# Nanobody designs against an HpcH/HpaI aldolase/citrate lyase domain-containing protein

The target came from a Gemmatimonadota bacterium, and its sequence may be a single domain.

Target: MARGLKQRIRNGDDILGVSLPSWSTREDFERALNVRDYDFVQADSQHSPHSDDRLVAYCQIAQEFSVPVRYRIRHTREAYLIGRYLDLGPTGIEVPQVEDVATVDEAIDSFYYPPMGMRSFGGANRVGVGERSSWEEYGAWWNDHGVLWCQVESVAAVTSSSELARPGLDCIAFGPTDLTANLYHNPHATLKTLDDCVRYVVDAVEGTDTGVCLRTSFDQKQKYNDLGVNAVLVPAGV

Starting nanobody, numbered sequentially: DVQLQASGGGSVQAGGSLRLSCVASQNVFENARVGWYRQVPGSQRERVALIVNGATFYAGSVEGRFTISRDNAKNSIYLQMNNLKPEDSAVYYCRALGYDEYWGQGTQVTVSS

Computed backbone of the complex, before any changes:
Amino acid sequence: MARGLKQRIRNGDDILGVSLPSWSTREDFERALNVRDYDFVQADSQHSPHSDDRLVAYCQIAQEFSVPVRYRIRHTREAYLIGRYLDLGPTGIEVPQVEDVATVDEAIDSFYYPPMGMRSFGGANRVGVGERSSWEEYGAWWNDHGVLWCQVESVAAVTSSSELARPGLDCIAFGPTDLTANLYHNPHATLKTLDDCVRYVVDAVEGTDTGVCLRTSFDQKQKYNDLGVNAVLVPAGV
Amino acid sequence: DVQLQASGGGSVQAGGSLRLSCVASQNVFENARVGWYRQVPGSQRERVALIVNGATFYAGSVEGRFTISRDNAKNSIYLQMNNLKPEDSAVYYCRALGYDEYWGQGTQVTVSS
């Protein structure tokens, strides 16, 4: 049985990703992917410059290595644009700064083809489209393989995690710096640290198909794996 | 269902050689990141050799002694292991990682002094 990244996340497997800059070359990908067994690469347009042309080129390189690209969109309010970004070659989307269920539902609707969502069919740059002869076959494959990620970056979003973990959301991630700042300005009775928030979310998603992801350094990976984080994103290493 | 079948393990004296084979039921090695890993009981699985888009990489402990290769026509990857040492004793697993992950069942290598 084939085990794609989506199923591996649902199974609680140990997943490791790496951030690679928008201008990464083929040589940069080769070098990074040799350093460790990375399961995906992140392209970021929230805090880094990116463009449609750049994303296509980035994803074409990633396809040469058969490595999934997670694309963090520019802003939470671009969730309705997810389908068009996916047509450029990513196989995953990260929505930053998610606060409520309505945003997750909009992301799901834009991420999946019918009947799960309303993503529009099209685009030659889609991963796996050349291997599937019909829109029905591709749609079914995509809905079973695409990975949708949402970041919680506030105490309010953390405490809503059980509601945010809806069918179709594969992983809740964190914005650690923004969450830490939010905790500082919004003291909570029991959630005092990033680690408290991580434990809360891990508990909140238990029994669902939703995993937990944290951006951290590689030397902190095992600590967070022990807390129940099954997906870790690290910066490109040395 | 795609299956990876690892073979070629066995017992050998230190200094000897073995060739491991991994055959896939479908072509899953072409354009994938493919490798060999080894594990001793109670330890984490260690990457031994890797092919990434045609380039090969090795763990420092085996560099110069082990060679990974791929034959796409036979849906196979191989690990040639020369000058074997007792510390090379382990179960060896093949892996293909692309958009899907595949593991072989493992083959035991035992190197006696």

All structures and binding outcomes here were computed, not measured.

## 1. L50H, Y99E

Following L50H and Y99E, predicted binding stayed about the same, and the starting design was kept. Binder position 50 remained peripheral. In CDR3, Tyr99 had rested against target Ser66, Val67, Pro68 and Val127, whereas Glu99 formed a salt bridge with target Arg132 and touched Trp141. The new contacts may have offset the old.

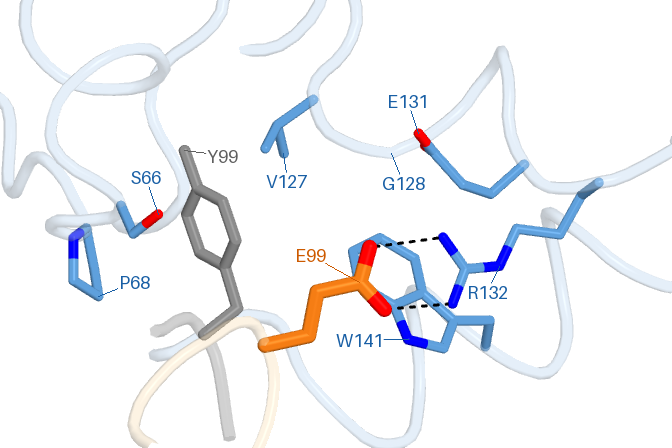
Y99E near target Val127, Arg132 and Trp141, with the old side chain gray, the new one orange and target residues blue. Only one of the repeated predictions is pictured each time, with dashes for its possible hydrogen bonds; only those that persist from model to model count as bonds in the text.

## 2. R33N, F57N, D100Q

With R33N, F57N and D100Q, predicted affinity fell sharply, and no reliable complex emerged. Binder Arg33 had hydrogen-bonded to the backbone of target Tyr38 and Phe65, a reach that asparagine probably lacked. Phe57's contacts with target Glu30 and Asn34, and Asp100's bonds to target Gly4 and His145, were also at stake.

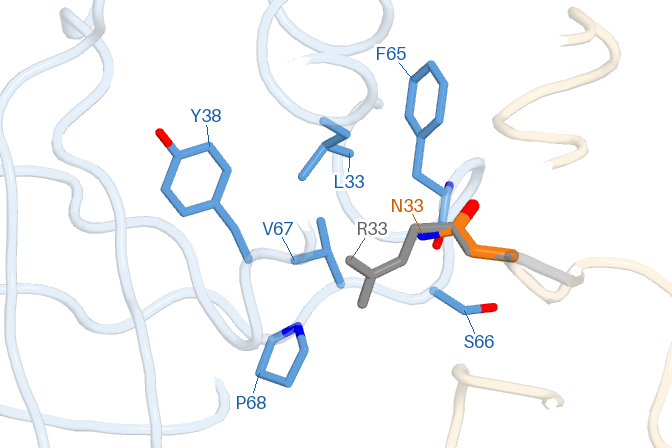
R33N laid onto the earlier pose, near target Tyr38, Phe65 and Val67.

## 3. V52A, F57I

The V52A, F57I variant was predicted to gain affinity and became the best design so far. Ile57 lay against target Leu33 and Asn34 rather than Glu30 and Asn34, while Ala52 only grazed target Phe65. Binder Arg33 added contacts with target Leu33, Phe65 and Ser66. Smaller nonpolar CDR2 side chains may have let these helices sit closer.

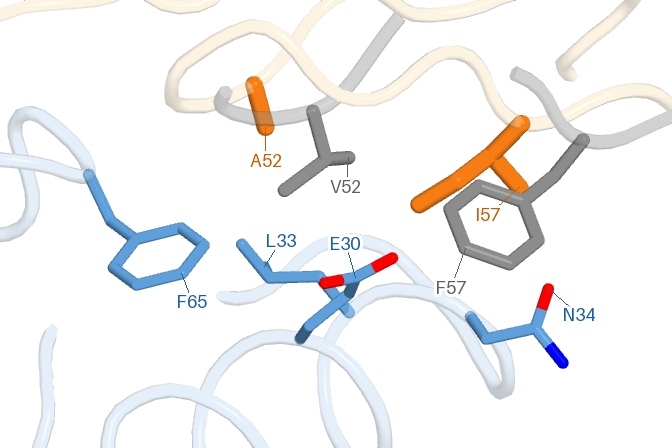
F57I and V52A beside target Leu33, Asn34 and Phe65.

## 4. N53A, E101L

The model suggested that N53A and E101L left affinity far lower. Binder Glu101 had formed a salt bridge with target Arg8 and a backbone hydrogen bond with Arg3, but Leu101 held neither. The nanobody repositioned, with Ala53 bonding through its backbone to target Glu64 and Ser66. Losing the charge pair was a plausible cause.

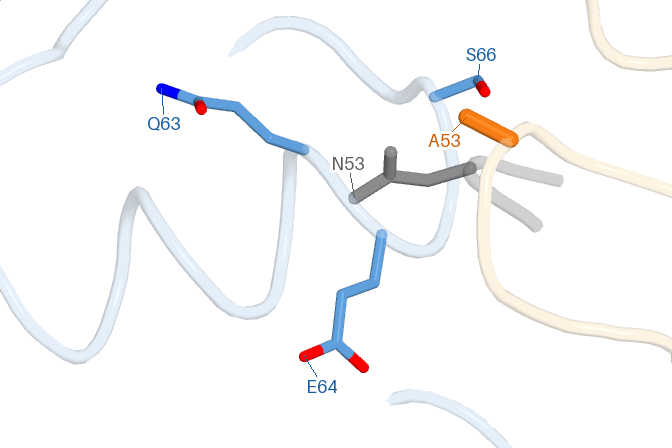
N53A near target Glu64 and Ser66, with the old binder laid onto the new pose.

## 5. I57M, R95D

For I57M with R95D, the prediction was much weaker binding. Met57 added target Glu30 and Phe65 to its neighbors, but position 95 lost its salt bridge with target Asp37, and the binder moved. Placing an acid near Asp37 probably cost more than was gained by removing Arg95's repulsion with target Arg8.

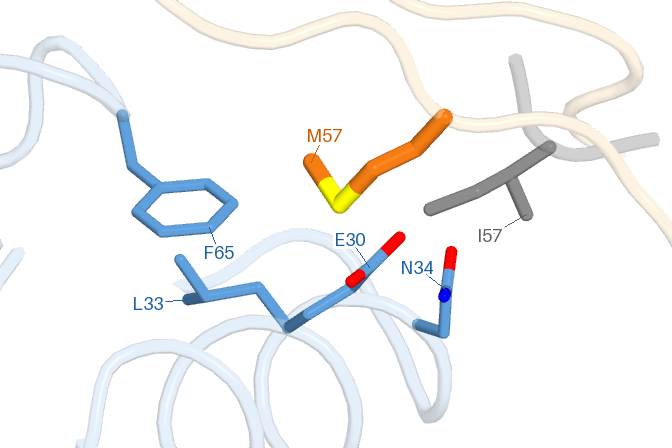
I57M among target Glu30, Leu33, Asn34 and Phe65.

## 6. E101Q, Y102S

Following E101Q and Y102S, the target was predicted to be bound far less well. Binder position 102 had no lasting contact before or after. Gln101, similar to glutamate in size but neutral, lost target Arg3 and Arg8 as the binder reoriented, suggesting that the charge mattered.

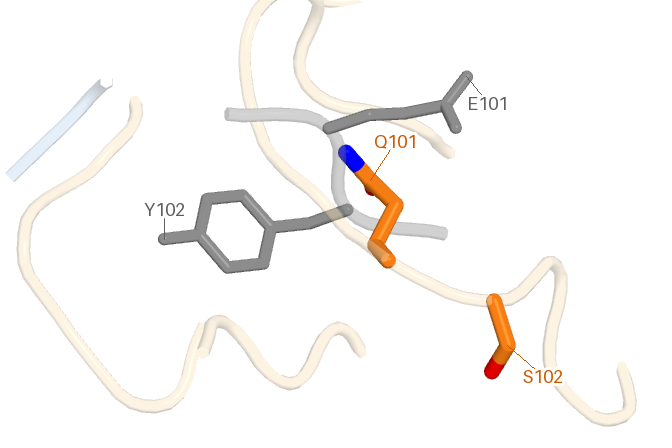
E101Q and Y102S, with the old binder laid onto the new pose and no target residue close enough to draw.

## 7. R33I, Y99Q

When R33I and Y99Q were introduced, computed affinity dropped steeply, and the binder could not be placed reliably. Isoleucine could not supply Arg33's side-chain hydrogen bonds to the backbone of target Tyr38, Phe65 and Ser66. Gln99 also removed a ring that had lain against target Pro68, Thr91 and Val127.

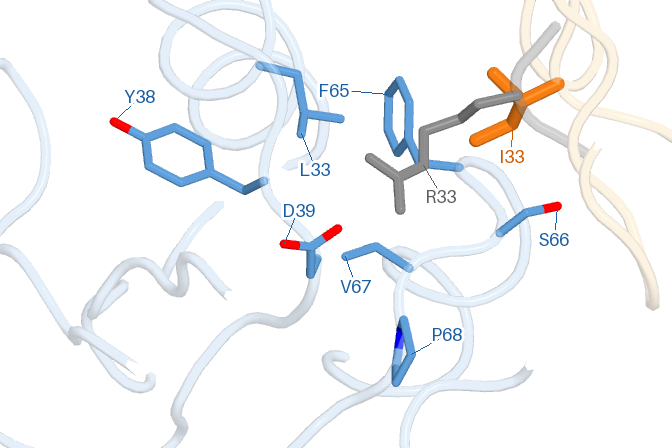
R33I near target Leu33, Tyr38, Phe65 and Ser66.

## 8. L97R, E101M

The L97R, E101M variant was predicted to lose much of its affinity, and its placement was uncertain. Met101 could not form a salt bridge with target Arg8. Binder Leu97 had only brushed Arg8, so an arginine there may have added repulsion.

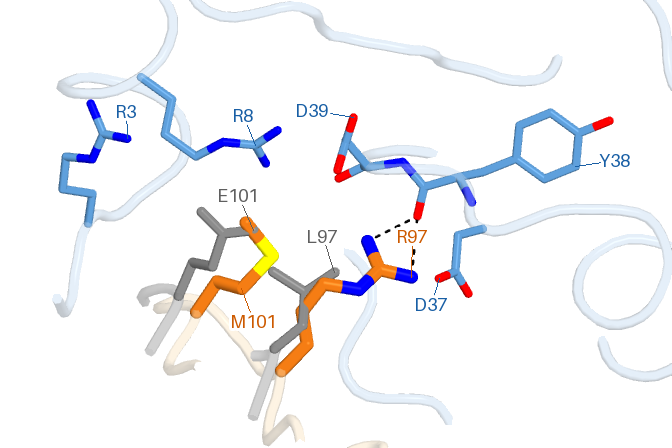
E101M and L97R near target Arg3, Arg8 and Asp39.

## 9. N31K, E101L

According to the model, N31K and E101L left affinity far lower. In CDR1, Lys31 kept the backbone bond to target Ser66 and added a salt bridge with Glu131. Leu101, however, lost target Arg3 and Arg8, and the binder slid. The new charge pair apparently could not replace the old.

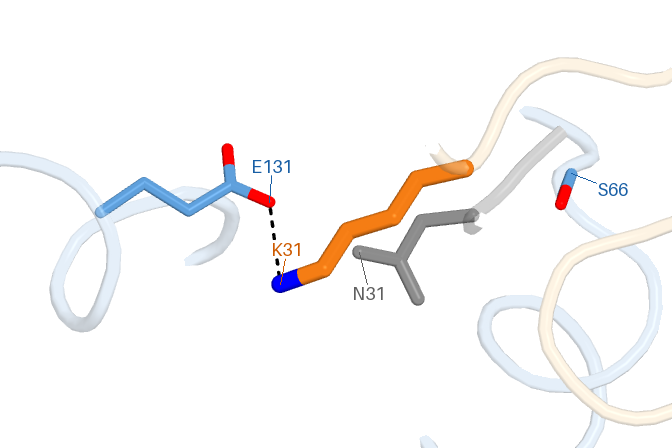
N31K beside target Ser66 and Glu131.

## 10. R33K, Y99K

The forecast for R33K with Y99K was much poorer binding, with no dependable complex. Lys33 kept the charge but lacked arginine's flat guanidinium group, which can bridge several backbone carbonyls. Lys99 also put a charge beside nonpolar target Pro68 and Val127, so either substitution could have contributed.

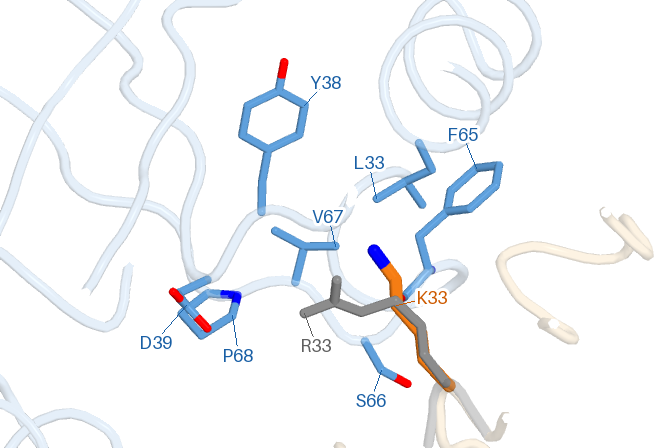
R33K laid onto the earlier pose, near target Tyr38, Phe65 and Ser66.

## 11. G54D, D100Y, E101L

Following G54D, D100Y and E101L, predicted binding was far worse. Binder position 54 stayed out of contact. Tyr100 kept a hydrogen bond to target His145 and added one to Trp141. Leu101 retained the backbone bond to target Arg3 and still touched Arg8, which pointed to the missing salt bridge as a likely cause.

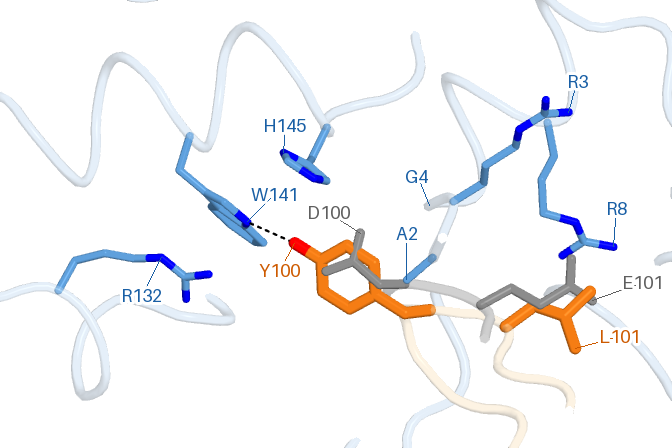
D100Y and E101L near target Arg3, Arg8, Trp141 and His145.

## 12. R95Q, Y99F, Y102H

With R95Q, Y99F and Y102H, modelled affinity fell sharply, leaving no trustworthy binding mode. Phe99 kept an aromatic ring, and binder Tyr102 had made no lasting contact. Neutral Gln95, unable to form the salt bridge with target Asp37, was therefore the main suspect.

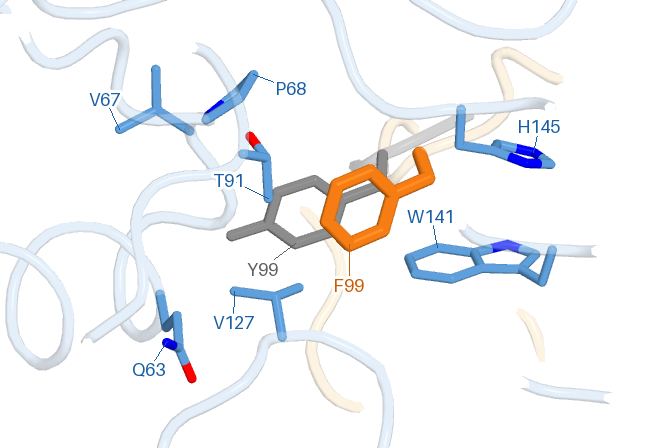
Y99F near target Pro68, Thr91 and Val127.

## 13. N53K, A55P, E101K

The N53K, A55P, E101K variant was expected to lose affinity heavily, and it could not be docked convincingly. Lys101 reversed the charge facing target Arg8. In CDR2, Asn53 had hydrogen-bonded to target Glu64 and Ala55 had touched Glu30, and a long lysine and rigid proline may have disturbed that loop.

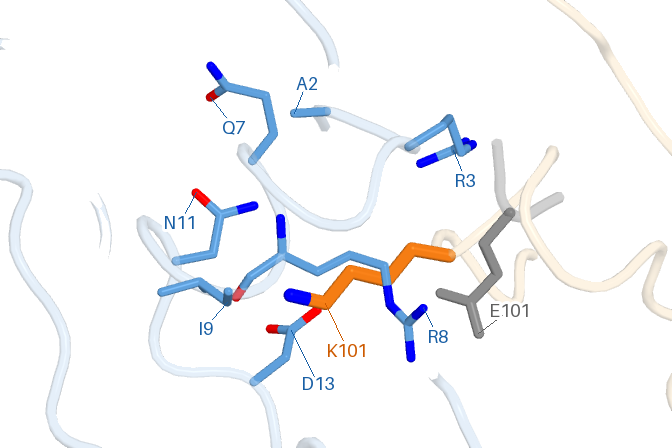
E101K laid onto the earlier pose, near target Arg3 and Arg8.

## 14. N53A, G98R, D100Y

The model suggested that N53A, G98R and D100Y raised affinity, making this the best design so far. Where Gly98 had only skimmed target Ser66 and Pro68, Arg98 reached a salt bridge with Glu131. Tyr100 exchanged the bond to target His145 for contact with Ala2 and Arg3. Ala53 lost the hydrogen bond to target Glu64 but stayed against Glu64 and Phe65, and its backbone bonded to Arg26.

No substitution could be credited alone. N53A and D100Y had each appeared earlier alongside E101L, which strengthened the case against E101L in those designs.

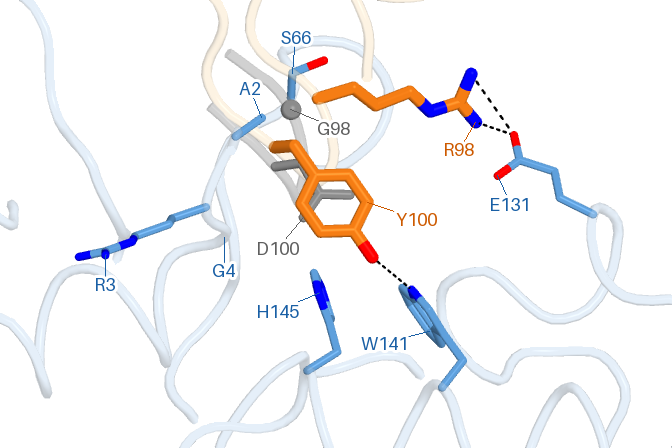
D100Y and G98R near target Ala2, Arg3 and Glu131.

## 15. L50V, Y100R, E101D

For L50V, Y100R and E101D together, the prediction was much weaker binding. Val50 lost a marginal contact with target Asp37. Arg100 still touched target Ala2 and Arg3, though it brought like charges together. Asp101 kept the backbone bond to Arg3 but lost the salt bridge with target Arg8, probably because it was too short.

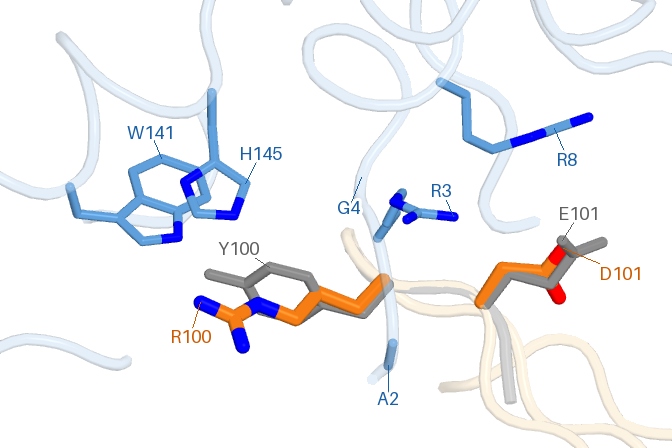
Y100R and E101D near target Ala2, Arg3 and Arg8.

## 16. L50K, I57N, Y100E

Following L50K, I57N and Y100E, predicted binding was far worse. Lys50, Asn57 and Glu100 formed hydrogen bonds with target Leu33's backbone, Asn34 and His145, respectively. However, binder positions 57 and 33 no longer rested against Leu33. Losing that nonpolar cover may have outweighed the new bonds, although the contacts did not settle the cause.

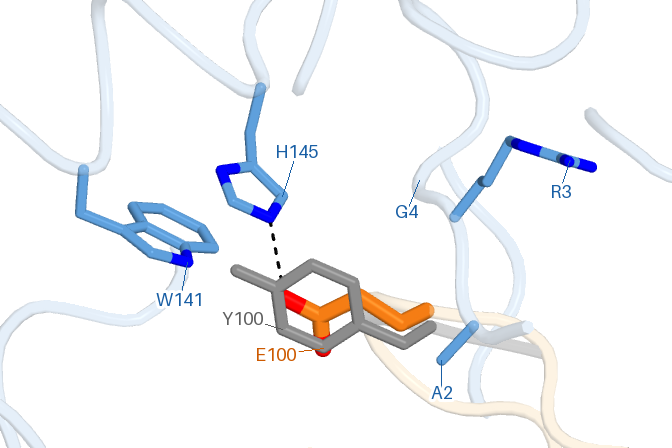
Y100E near target Ala2, Arg3 and His145.

## The best design and what the target wants

Design 14 was the best overall, carrying V52A, N53A, F57I, G98R and D100Y.

Final nanobody: DVQLQASGGGSVQAGGSLRLSCVASQNVFENARVGWYRQVPGSQRERVALIAAGATIYAGSVEGRFTISRDNAKNSIYLQMNNLKPEDSAVYYCRALRYYEYWGQGTQVTVSS

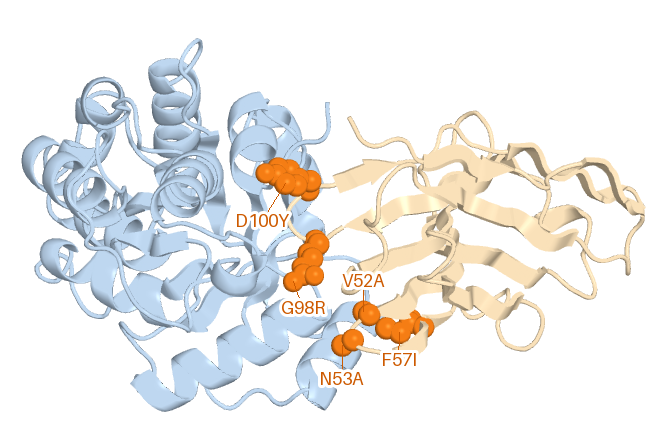
The final complex, with the target pale blue, the binder pale orange and side chains changed from the start as orange spheres.

The predictions favored keeping binder Glu101 opposite target Arg8, Arg95 opposite target Asp37, and Arg33 bonded to the backbone of target Tyr38. Every design that replaced one of these fared far worse, although each also carried other substitutions. Framework Tyr37 and Arg47 also held target Asp37 but were never varied.

In CDR2, the predictions favored small or branched nonpolar side chains, with Ala52 and Ala53 against target Phe65 and Ile57 against target Leu33. In CDR3, they favored Arg98 facing target Glu131 together with Tyr100 against target Ala2 and Arg3, while position 99 appeared more tolerant. They argued against making position 57 polar, and against neutralizing, reversing or shortening the charged side chains at 33, 95 and 101.